Student: The target is a putative repressor of flagellae from Gammaproteobacteria.

Target sequence: MTIGENIKLKRKSLGMTRSELIDRSGVSTAQLSRMERGEQNNPNLETLVAISTALNTSIDEIVFGEQSTSSIYLSKTIDTLPIDKKTFIKEVIKMAVMISSSENLENGLKEKKKQG

Starting nanobody: QVQLQESGGGLVQAGGSLRLSCAASGSNFGDSDLGWYRQAPGKQRELLASIFSSGTTYYADSVKDRFTISRDNAKNTVYLQINSLKPEDTAVYYCNSEYTDPSYGQYNYWGQGTQVTVSS

Structure prediction before any mutation:
């Protein structure tokens, strides 16, 4: 997705009109329209900050998109952690899976006790 | 002026499916970004899916695995296939068309909506 498509998507998901985004960001009608039409794919940082701030999101979401950005950020954040913190996150995930599984096992154990 | 007309709504049992259609008249349909929204009573209208003029699609997380948006530019029609329906999907479903012309005028059109009711 282009930067313009990411902007449109975030604006629409918030129920925000283009006029509202213009008012909140201070970006001109012409500039926002060029971006949304795909005619401007290299806006300056000031413009990206203004738009991302108005949309209450990150510059990375505007540039890379919501669906890619969440997975990428989580992976990169985990990769920056020391090995002991990576291990901690892995154990948290294992515990969540085990809790879900133990709910099913507990029901099975209760059934066995009743029968026994 | 663009007019949008939704159809295909109705009453369906949980787990069922519907195909919503939205026919557009008199516009730059091929250059328009199309979307489906829904609004349940007392709630804000929410974006479910979009299909841009480029063909790129978006789905809200709540419906990502169950809903499919498509467009047929020859028929000036956008579709929403809604599967594995749940009672919480009960709402009025609205079609939206948005177009920014080369002179940067923006045109934003809404249909009248079609009711989808999912019984348990």
């Amino acid at each position: 997705m282009t930067i313009g498509e990411n902007i449109k998507l975030k604006r629409k998901s918030l129920g925000m009109t283009r006029s509202e985004l213009i008012d909140r960001s201070g970006v001109s009608t012409a500039q926002l329209s060029r971006m949304e039409r795909g005619e401007q794919n290299n806006p300056n940082l000031e413009t990206l900050v203004a738009i991302s701030t108005a949309l209450n999101t990150s510059i990375d979401e505007i540039v890379f998109g919501e669906q890619s950005t969440s997975s990428i950020y989580l992976s990169k954040t985990i990769d920056t952690l020391p090995i002991d913190k990576k291990t901690f996150i892995k154990e948290v995930i294992k515990m969540a899976v085990m809790i879900s599984s133990s709910e099913n096992l507990e029901n099975g154990l209760k059934e066995k006790k009743k029968q026994g | 002026q663009v007019q949008l007309q939704e159809s295909g709504g109705g009453l369906v049992q949980a787990g069922g499916s519907l195909r919503l259609s939205c026919a557009a008249s008199g516009s730059n349909f091929g250059d328009s970004d199309l979307g489906w929204y829904r609004q349940a009573p007392g709630k804000q209208r929410e974006l479910l899916a979009s299909i841009f003029s480029s063909g790129t699609t978006y789905y809200a997380d709540s419906v990502k695995d169950r809903f499919t948006i498509s467009r047929d530019n020859a028929k000036n029609t956008v579709y929403l296939q809604i599967n594995s329906l749940k009672p919480e999907d009960t709402a009025v479903y609205y079609c939206n068309s948005e177009y920014t012309d080369p002179s940067y005028g923006q045109y934003n059109y809404w249909g009248q909506g079609t009711q989808v009711t999912v019984s348990s």

Every structure and binding outcome here is computed rather than measured.

What does G105E do, numbering sequentially along each chain?

Tutor: It comes out ahead of the start in the prediction and becomes the incumbent, the design that further replacements build on. Gly105, in CDR3, only grazes target Arg18, and Glu105 finds no lasting partner, so the contacts don't explain the gain. Extra negative charge may suit a site rich in arginine and lysine.

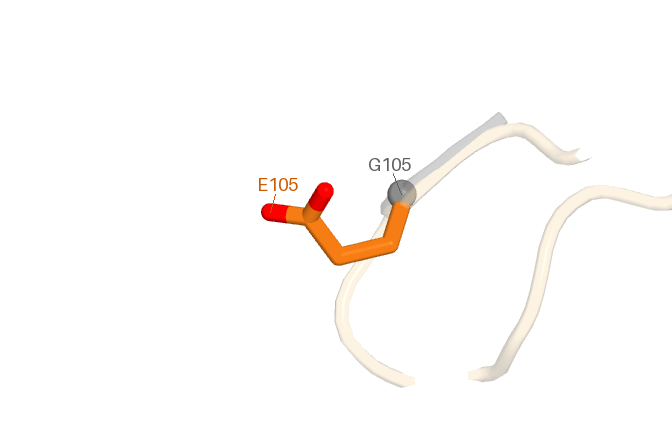
G105E, with the old binder laid onto the new pose, the old residue gray and the new orange; target residues, blue in close-ups, are too distant to draw. Only one of the repeated predictions is pictured each time, with dashes for its possible hydrogen bonds; the description keeps to bonds found in a majority of the models.

Student: What about T100D in the same loop?

Tutor: That design comes out behind. The binder's Thr100 rests against target Arg37 and shares a backbone hydrogen bond with it. Asp100 trades these for a salt bridge to target Arg18 but sits near the target's Glu36, while binder Tyr104 loses touch with target Arg34 and Glu39. Charge repulsion and lost contacts may outweigh the new bridge.

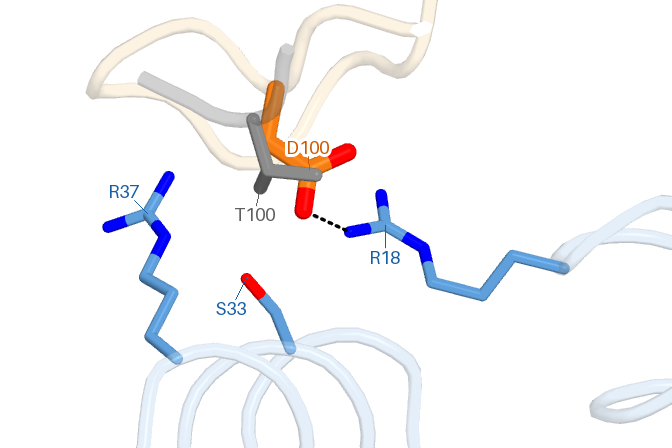
T100D beside target Arg18, Ser33 and Arg37.

Student: How do N96D and Y104W fare together?

Tutor: They fall far behind in the prediction. In CDR3, Asp96 turns a faint contact with target Lys12 into a salt bridge. The binder's Tyr104 lies against target Ala30, Ser33, Arg34 and Arg37, with a hydrogen bond to Glu39 and a backbone one to Arg18. Trp104 gives up Arg37 and Glu39. The larger ring may fit poorly, but either replacement could be responsible.

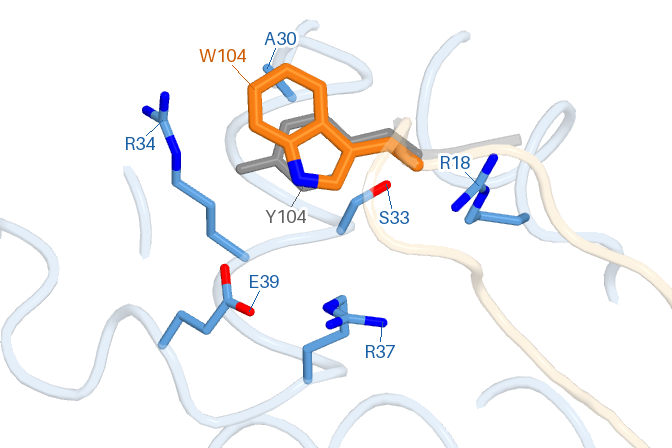
Y104W among target Arg18, Ala30, Ser33, Arg34, Arg37 and Glu39.

Student: And Y58M, in CDR2?

Tutor: It ends up behind the incumbent. Tyr58 leans on target Leu9, and Met58 also reaches Lys12 and Ser13 on that helix. However, the binder's framework Leu47 loses target Ser13, and its Phe52 loses target Met1. Methionine perhaps gains its contacts at its neighbors' expense.

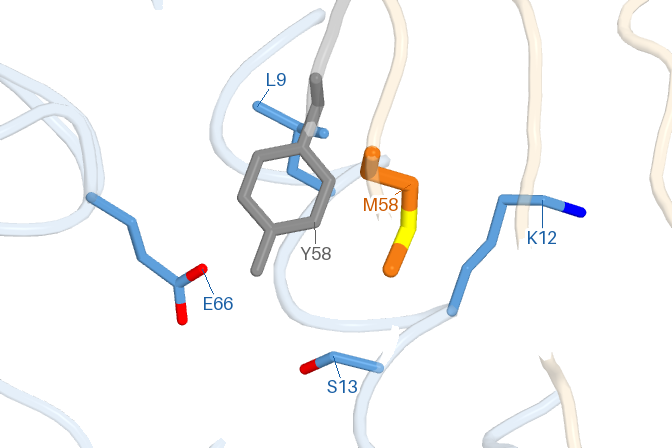
Y58M with target Leu9, Lys12, Ser13 and Glu66.

Student: What happens with D101E?

Tutor: The prediction puts it behind. Asp101, in CDR3, has a backbone hydrogen bond to target Arg37, which Glu101 hardly touches. Binder Thr100 also stops packing against that arginine, and Tyr104 loses its bond to target Glu39. Since the charge is unchanged, the extra length probably unsettles the loop.

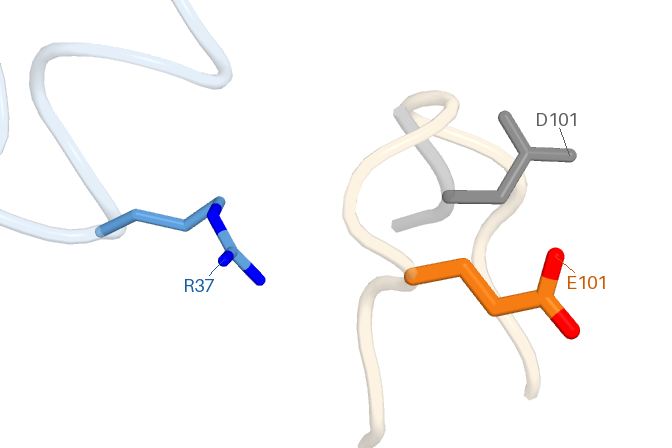
D101E next to target Arg37.

Student: Where does F52L land?

Tutor: About level, so the incumbent stays. Phe52, in CDR2, covers target Met1, Glu5, Lys8 and Leu9, whereas Leu52 reaches only Glu5 and Leu9. A smaller hydrophobic side chain apparently supplies enough of the packing.

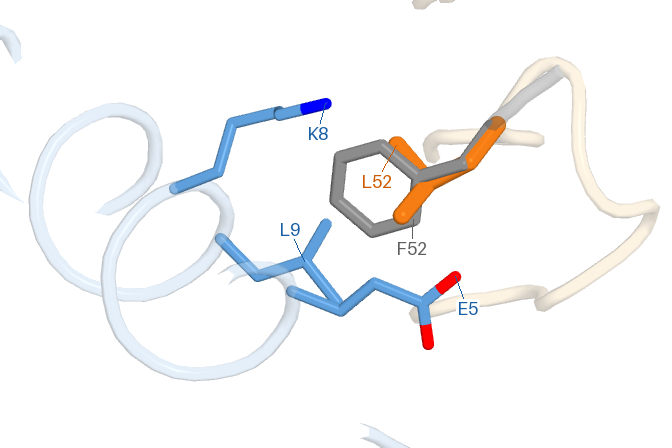
F52L with target Glu5, Lys8 and Leu9, the old binder laid onto the new pose.

Student: And F52E at the same position?

Tutor: It comes out far behind. No reliable bound arrangement emerges, so there are no new contacts to read. A plausible reason is that glutamate puts a charge against target Leu9 and near the acidic Glu5, where phenylalanine and leucine both offer a nonpolar surface.

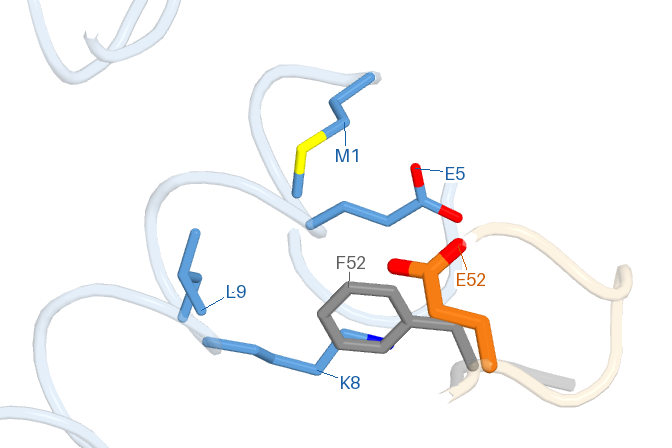
F52E laid onto the earlier design's pose, with target Met1, Glu5, Lys8 and Leu9.

Student: How does T100V with P102R compare?

Tutor: This pair trails the incumbent. In CDR3, Val100 keeps threonine's contacts with target Arg37 and adds packing against Arg18 and Ser33. Pro102 only brushes Arg37, and Arg102 brings a like charge close to it. Backbone hydrogen bonds from binder Asp101 to target Arg37 and binder Tyr104 to target Arg18 disappear. Repulsion is a reasonable suspect, though neither replacement is tested alone.

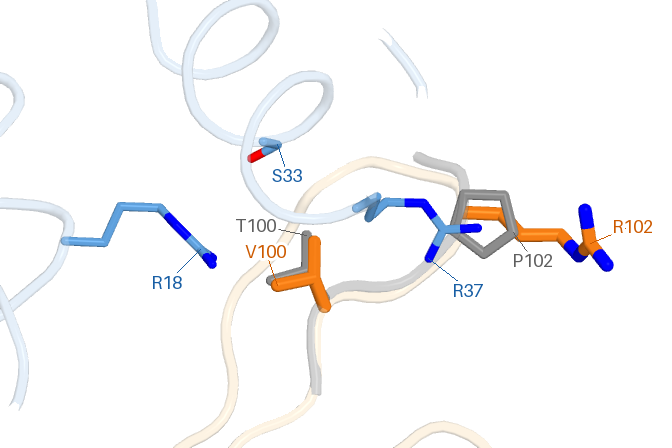
T100V and P102R near target Arg18, Ser33 and Arg37.

Student: What does Y104L do?

Tutor: It drops far behind in the prediction. Leu104 retains the backbone bond to target Arg18 and the packing against Ala30 and Ser33, but no longer reaches Arg34, Arg37 or Glu39. Binder Phe52 also loses target Met1. This suggests that tyrosine's shape matters: a flat ring can lie along arginine side chains while presenting a hydroxyl at its tip.

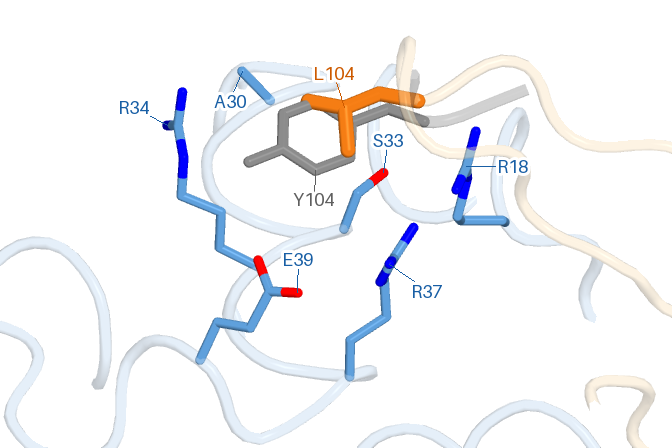
Y104L amid target Arg18, Ala30, Ser33, Arg34, Arg37 and Glu39.

Student: What about D33T combined with Y58K?

Tutor: They come out roughly even with the incumbent and are not kept. The binder's Asp33, in CDR1, forms a salt bridge with target Lys8; Thr33 makes a hydrogen bond instead and still packs there. Lys58 keeps target Leu9 and adds Met1, and binder Asn96 gains a hydrogen bond to target Lys12. The replacements could each be neutral, or could cancel.

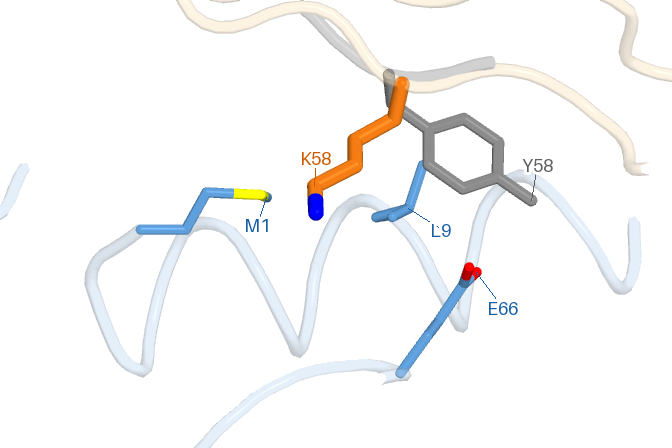
Y58K with target Met1, Leu9 and Glu66.

Student: And N96Q?

Tutor: That design lands far behind. Gln96 hydrogen-bonds to target Lys12, which Asn96 scarcely reaches in the incumbent. Further along CDR3, though, Thr100 loses its backbone bond to target Arg37, and Tyr104 its bond to target Glu39. Accommodating the longer side chain may shift the whole loop.

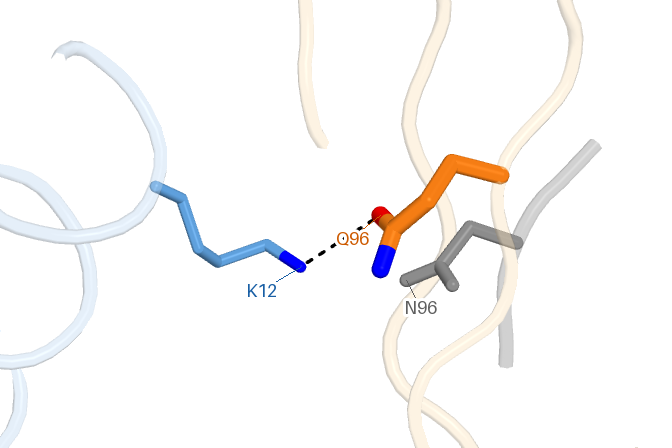
N96Q beside target Lys12.

Student: How do T56R and E98L do?

Tutor: The prediction places them far behind, with no trustworthy pose for the complex. In the incumbent, CDR2's Thr56 touches target Met1, and CDR3's Glu98 forms salt bridges with target Arg11 and Lys12, despite lying near Glu36. Leucine cannot make those bridges, and arginine adds positive charge facing a basic site. Either or both could account for the result.

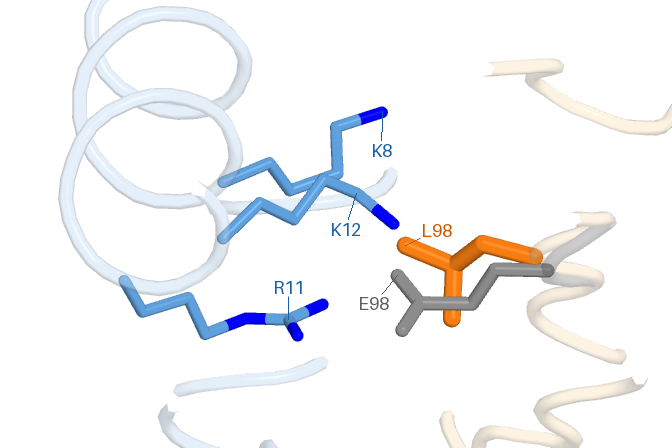
E98L laid onto the earlier design's pose, with target Lys8, Arg11 and Lys12.

Student: What is the outcome for T100Q?

Tutor: It also comes out far behind. Gln100 packs against and hydrogen-bonds to target Ser33, abandoning threonine's contacts with Arg37. Binder Tyr104 loses target Arg34 and Glu39 as well, although Thr56 picks up target Glu5. The new bond seems a poor exchange for the loop's hold on Arg37.

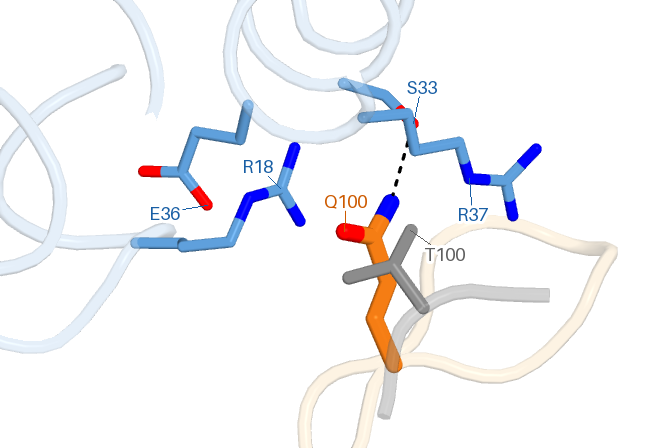
T100Q with target Arg18, Ser33, Glu36 and Arg37.

Student: And T100L?

Tutor: It runs about level, and threonine stays. Leu100 preserves both the packing and the backbone bond to target Arg37 and adds contact with Arg18 and Ser33, while binder Tyr104 loses its backbone bond to target Arg18. Set beside aspartate and glutamine, this suggests that keeping hold of Arg37 matters more than being small.

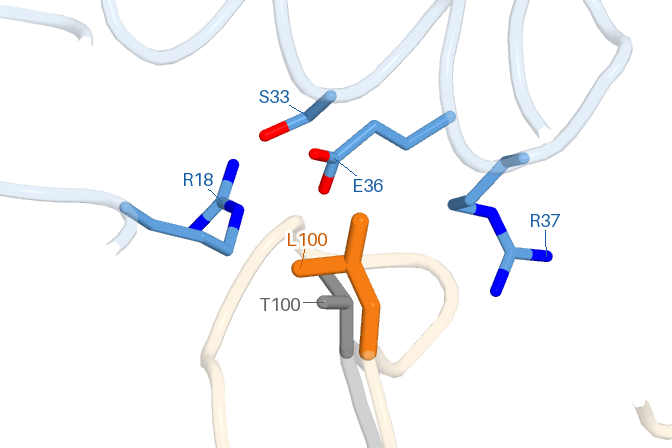
T100L near target Arg18, Ser33, Glu36 and Arg37.

Student: What happens with Y58S?

Tutor: It comes out ahead in the prediction and joins G105E in the incumbent. Ser58 still touches target Leu9, as tyrosine does, and binder Glu98 gains packing against target Lys12. The ring appears dispensable. A small side chain may let the binder settle more comfortably against the helix, though the contacts change too little to be sure.

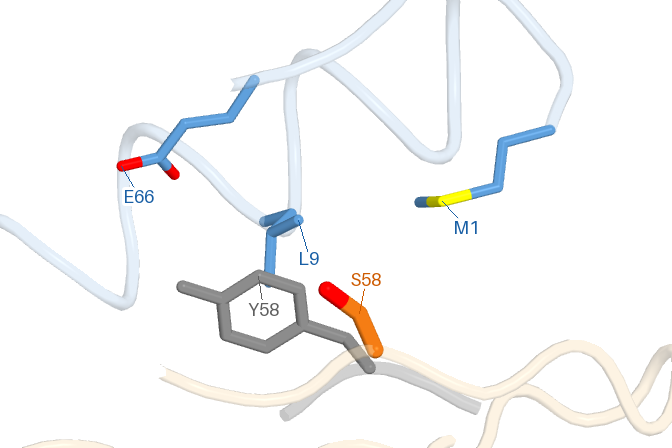
Y58S with target Met1, Leu9 and Glu66.

Student: How about Q106N together with N108D?

Tutor: This design moves ahead, and both CDR3 replacements are carried forward. Asn106 lies against target Arg18, just as Gln106 does. Asn108 has no stable partner, whereas Asp108 forms a salt bridge with target Lys12. Binder Asn96 also gains a hydrogen bond to that lysine, and Glu98 shifts its packing from target Lys12 to Lys8. The new bridge is an appealing explanation, but the credit belongs to the pair.

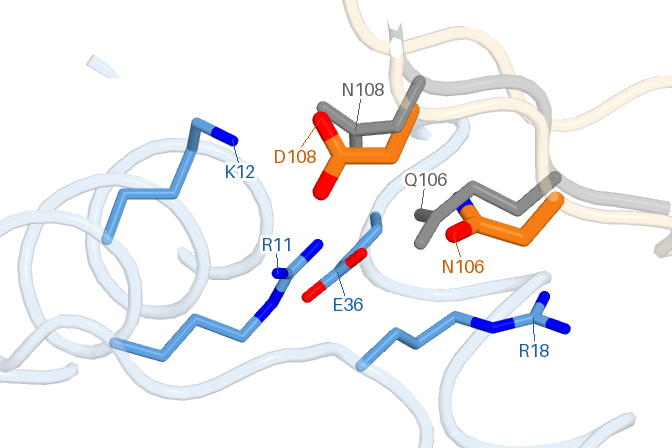
Q106N and N108D with target Arg11, Lys12, Arg18 and Glu36.

Student: What do T56N and T100D do on that background?

Tutor: They roughly tie with the incumbent, so neither is adopted. Asn56 keeps target Met1 and adds packing and a hydrogen bond to Glu5. Asp100 now retains target Arg37 and bridges to Lys8 and Arg18, though it is still near Glu36. Binder Glu98 also gains a bridge to Lys8.

Against that, binder Asp101 and Tyr104 lose their contacts with target Arg37, and binder Asp61 approaches the like-charged target Glu66. Tyr104 also swaps packing for a hydrogen bond at target Arg34. Gains and losses seem to balance.

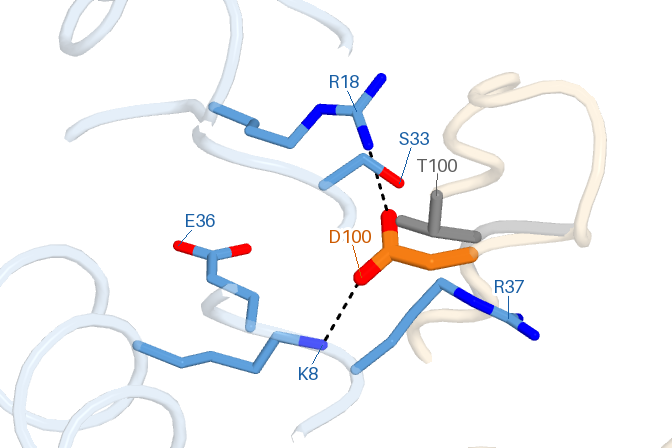
T100D among target Lys8, Arg18, Ser33, Glu36 and Arg37.

Student: And S58K with T100D?

Tutor: That combination falls behind in the prediction. Lys58 adds target Met1 to serine's contact with Leu9. Asp100 again holds target Arg37 and bridges to Lys8 and Arg18 while sitting near Glu36, and binder Asp101 and Tyr104 again lose Arg37. The two effects can't be separated, but no design with Asp100 has come out ahead, despite its salt bridges.

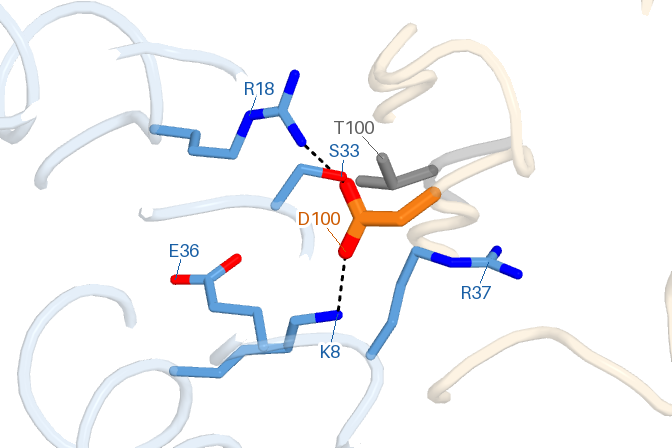
T100D in this design, with target Lys8, Arg18, Ser33, Glu36 and Arg37.

Student: What about S58K with S103N?

Tutor: It comes out behind too. Lys58 again touches target Met1 and Leu9, neither serine nor asparagine at CDR3 position 103 makes a lasting contact, and binder Glu98 loses its packing against target Lys8. Lysine is common to this design and the previous one, so its bulk or charge may be unwelcome compared with serine, but it is never tested alone.

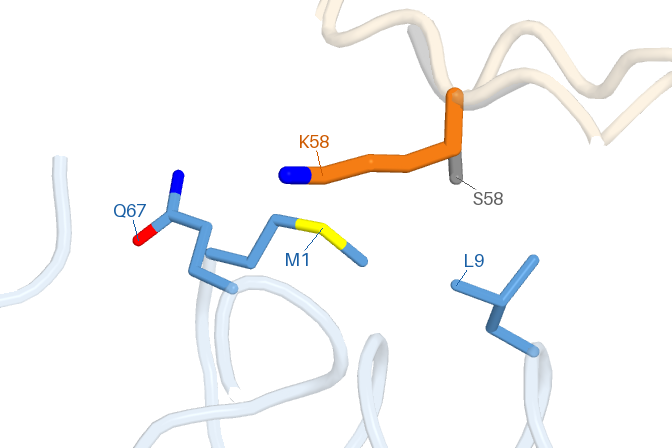
S58K with target Met1, Leu9 and Gln67.

Student: Which design is best overall?

Tutor: The one carrying G105E, Y58S, Q106N and N108D. It comes out far ahead of the start in the prediction, and its interface is modelled with confidence.

Final sequence: QVQLQESGGGLVQAGGSLRLSCAASGSNFGDSDLGWYRQAPGKQRELLASIFSSGTTSYADSVKDRFTISRDNAKNTVYLQINSLKPEDTAVYYCNSEYTDPSYENYDYWGQGTQVTVSS

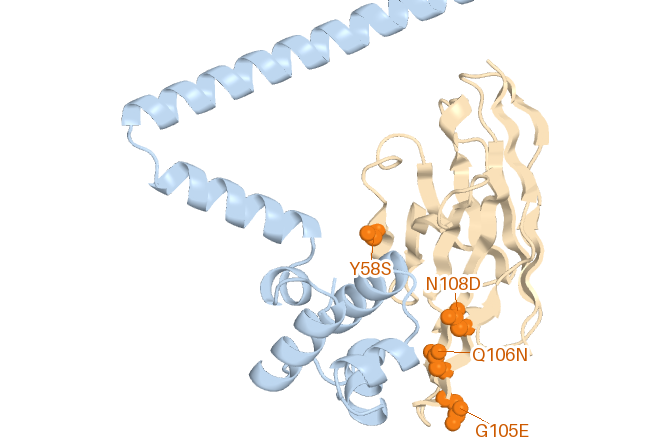
The whole final complex, with the target pale blue, the binder pale orange and the side chains that differ from the start as orange spheres.

Student: So what does this target want from a binder?

Tutor: The predictions favor acidic side chains facing its basic helix: binder Asp33 at target Lys8, Glu98 at Arg11 and Lys12, and Asp108 at Lys12. Glutamate at binder position 105 is favored even without a steady partner.

They also favor two areas of packing. In CDR2, position 52 suits a hydrophobic residue, phenylalanine or leucine, against target Glu5 and Leu9, with a small serine nearby at 58. In CDR3, Tyr104 spans target Ala30, Ser33, Arg34 and Arg37, while Asp101 and threonine or leucine at 100 keep backbone hydrogen bonds to Arg37.

They disfavor glutamate at binder position 52, leucine at 104, methionine at 58, glutamine at 100, and lengthening the side chain at 96 or 101. Added positive charge never comes out ahead, although it only appears in paired replacements. Above all, be wary of a new salt bridge or hydrogen bond that costs CDR3 its modelled hold on target Arg37.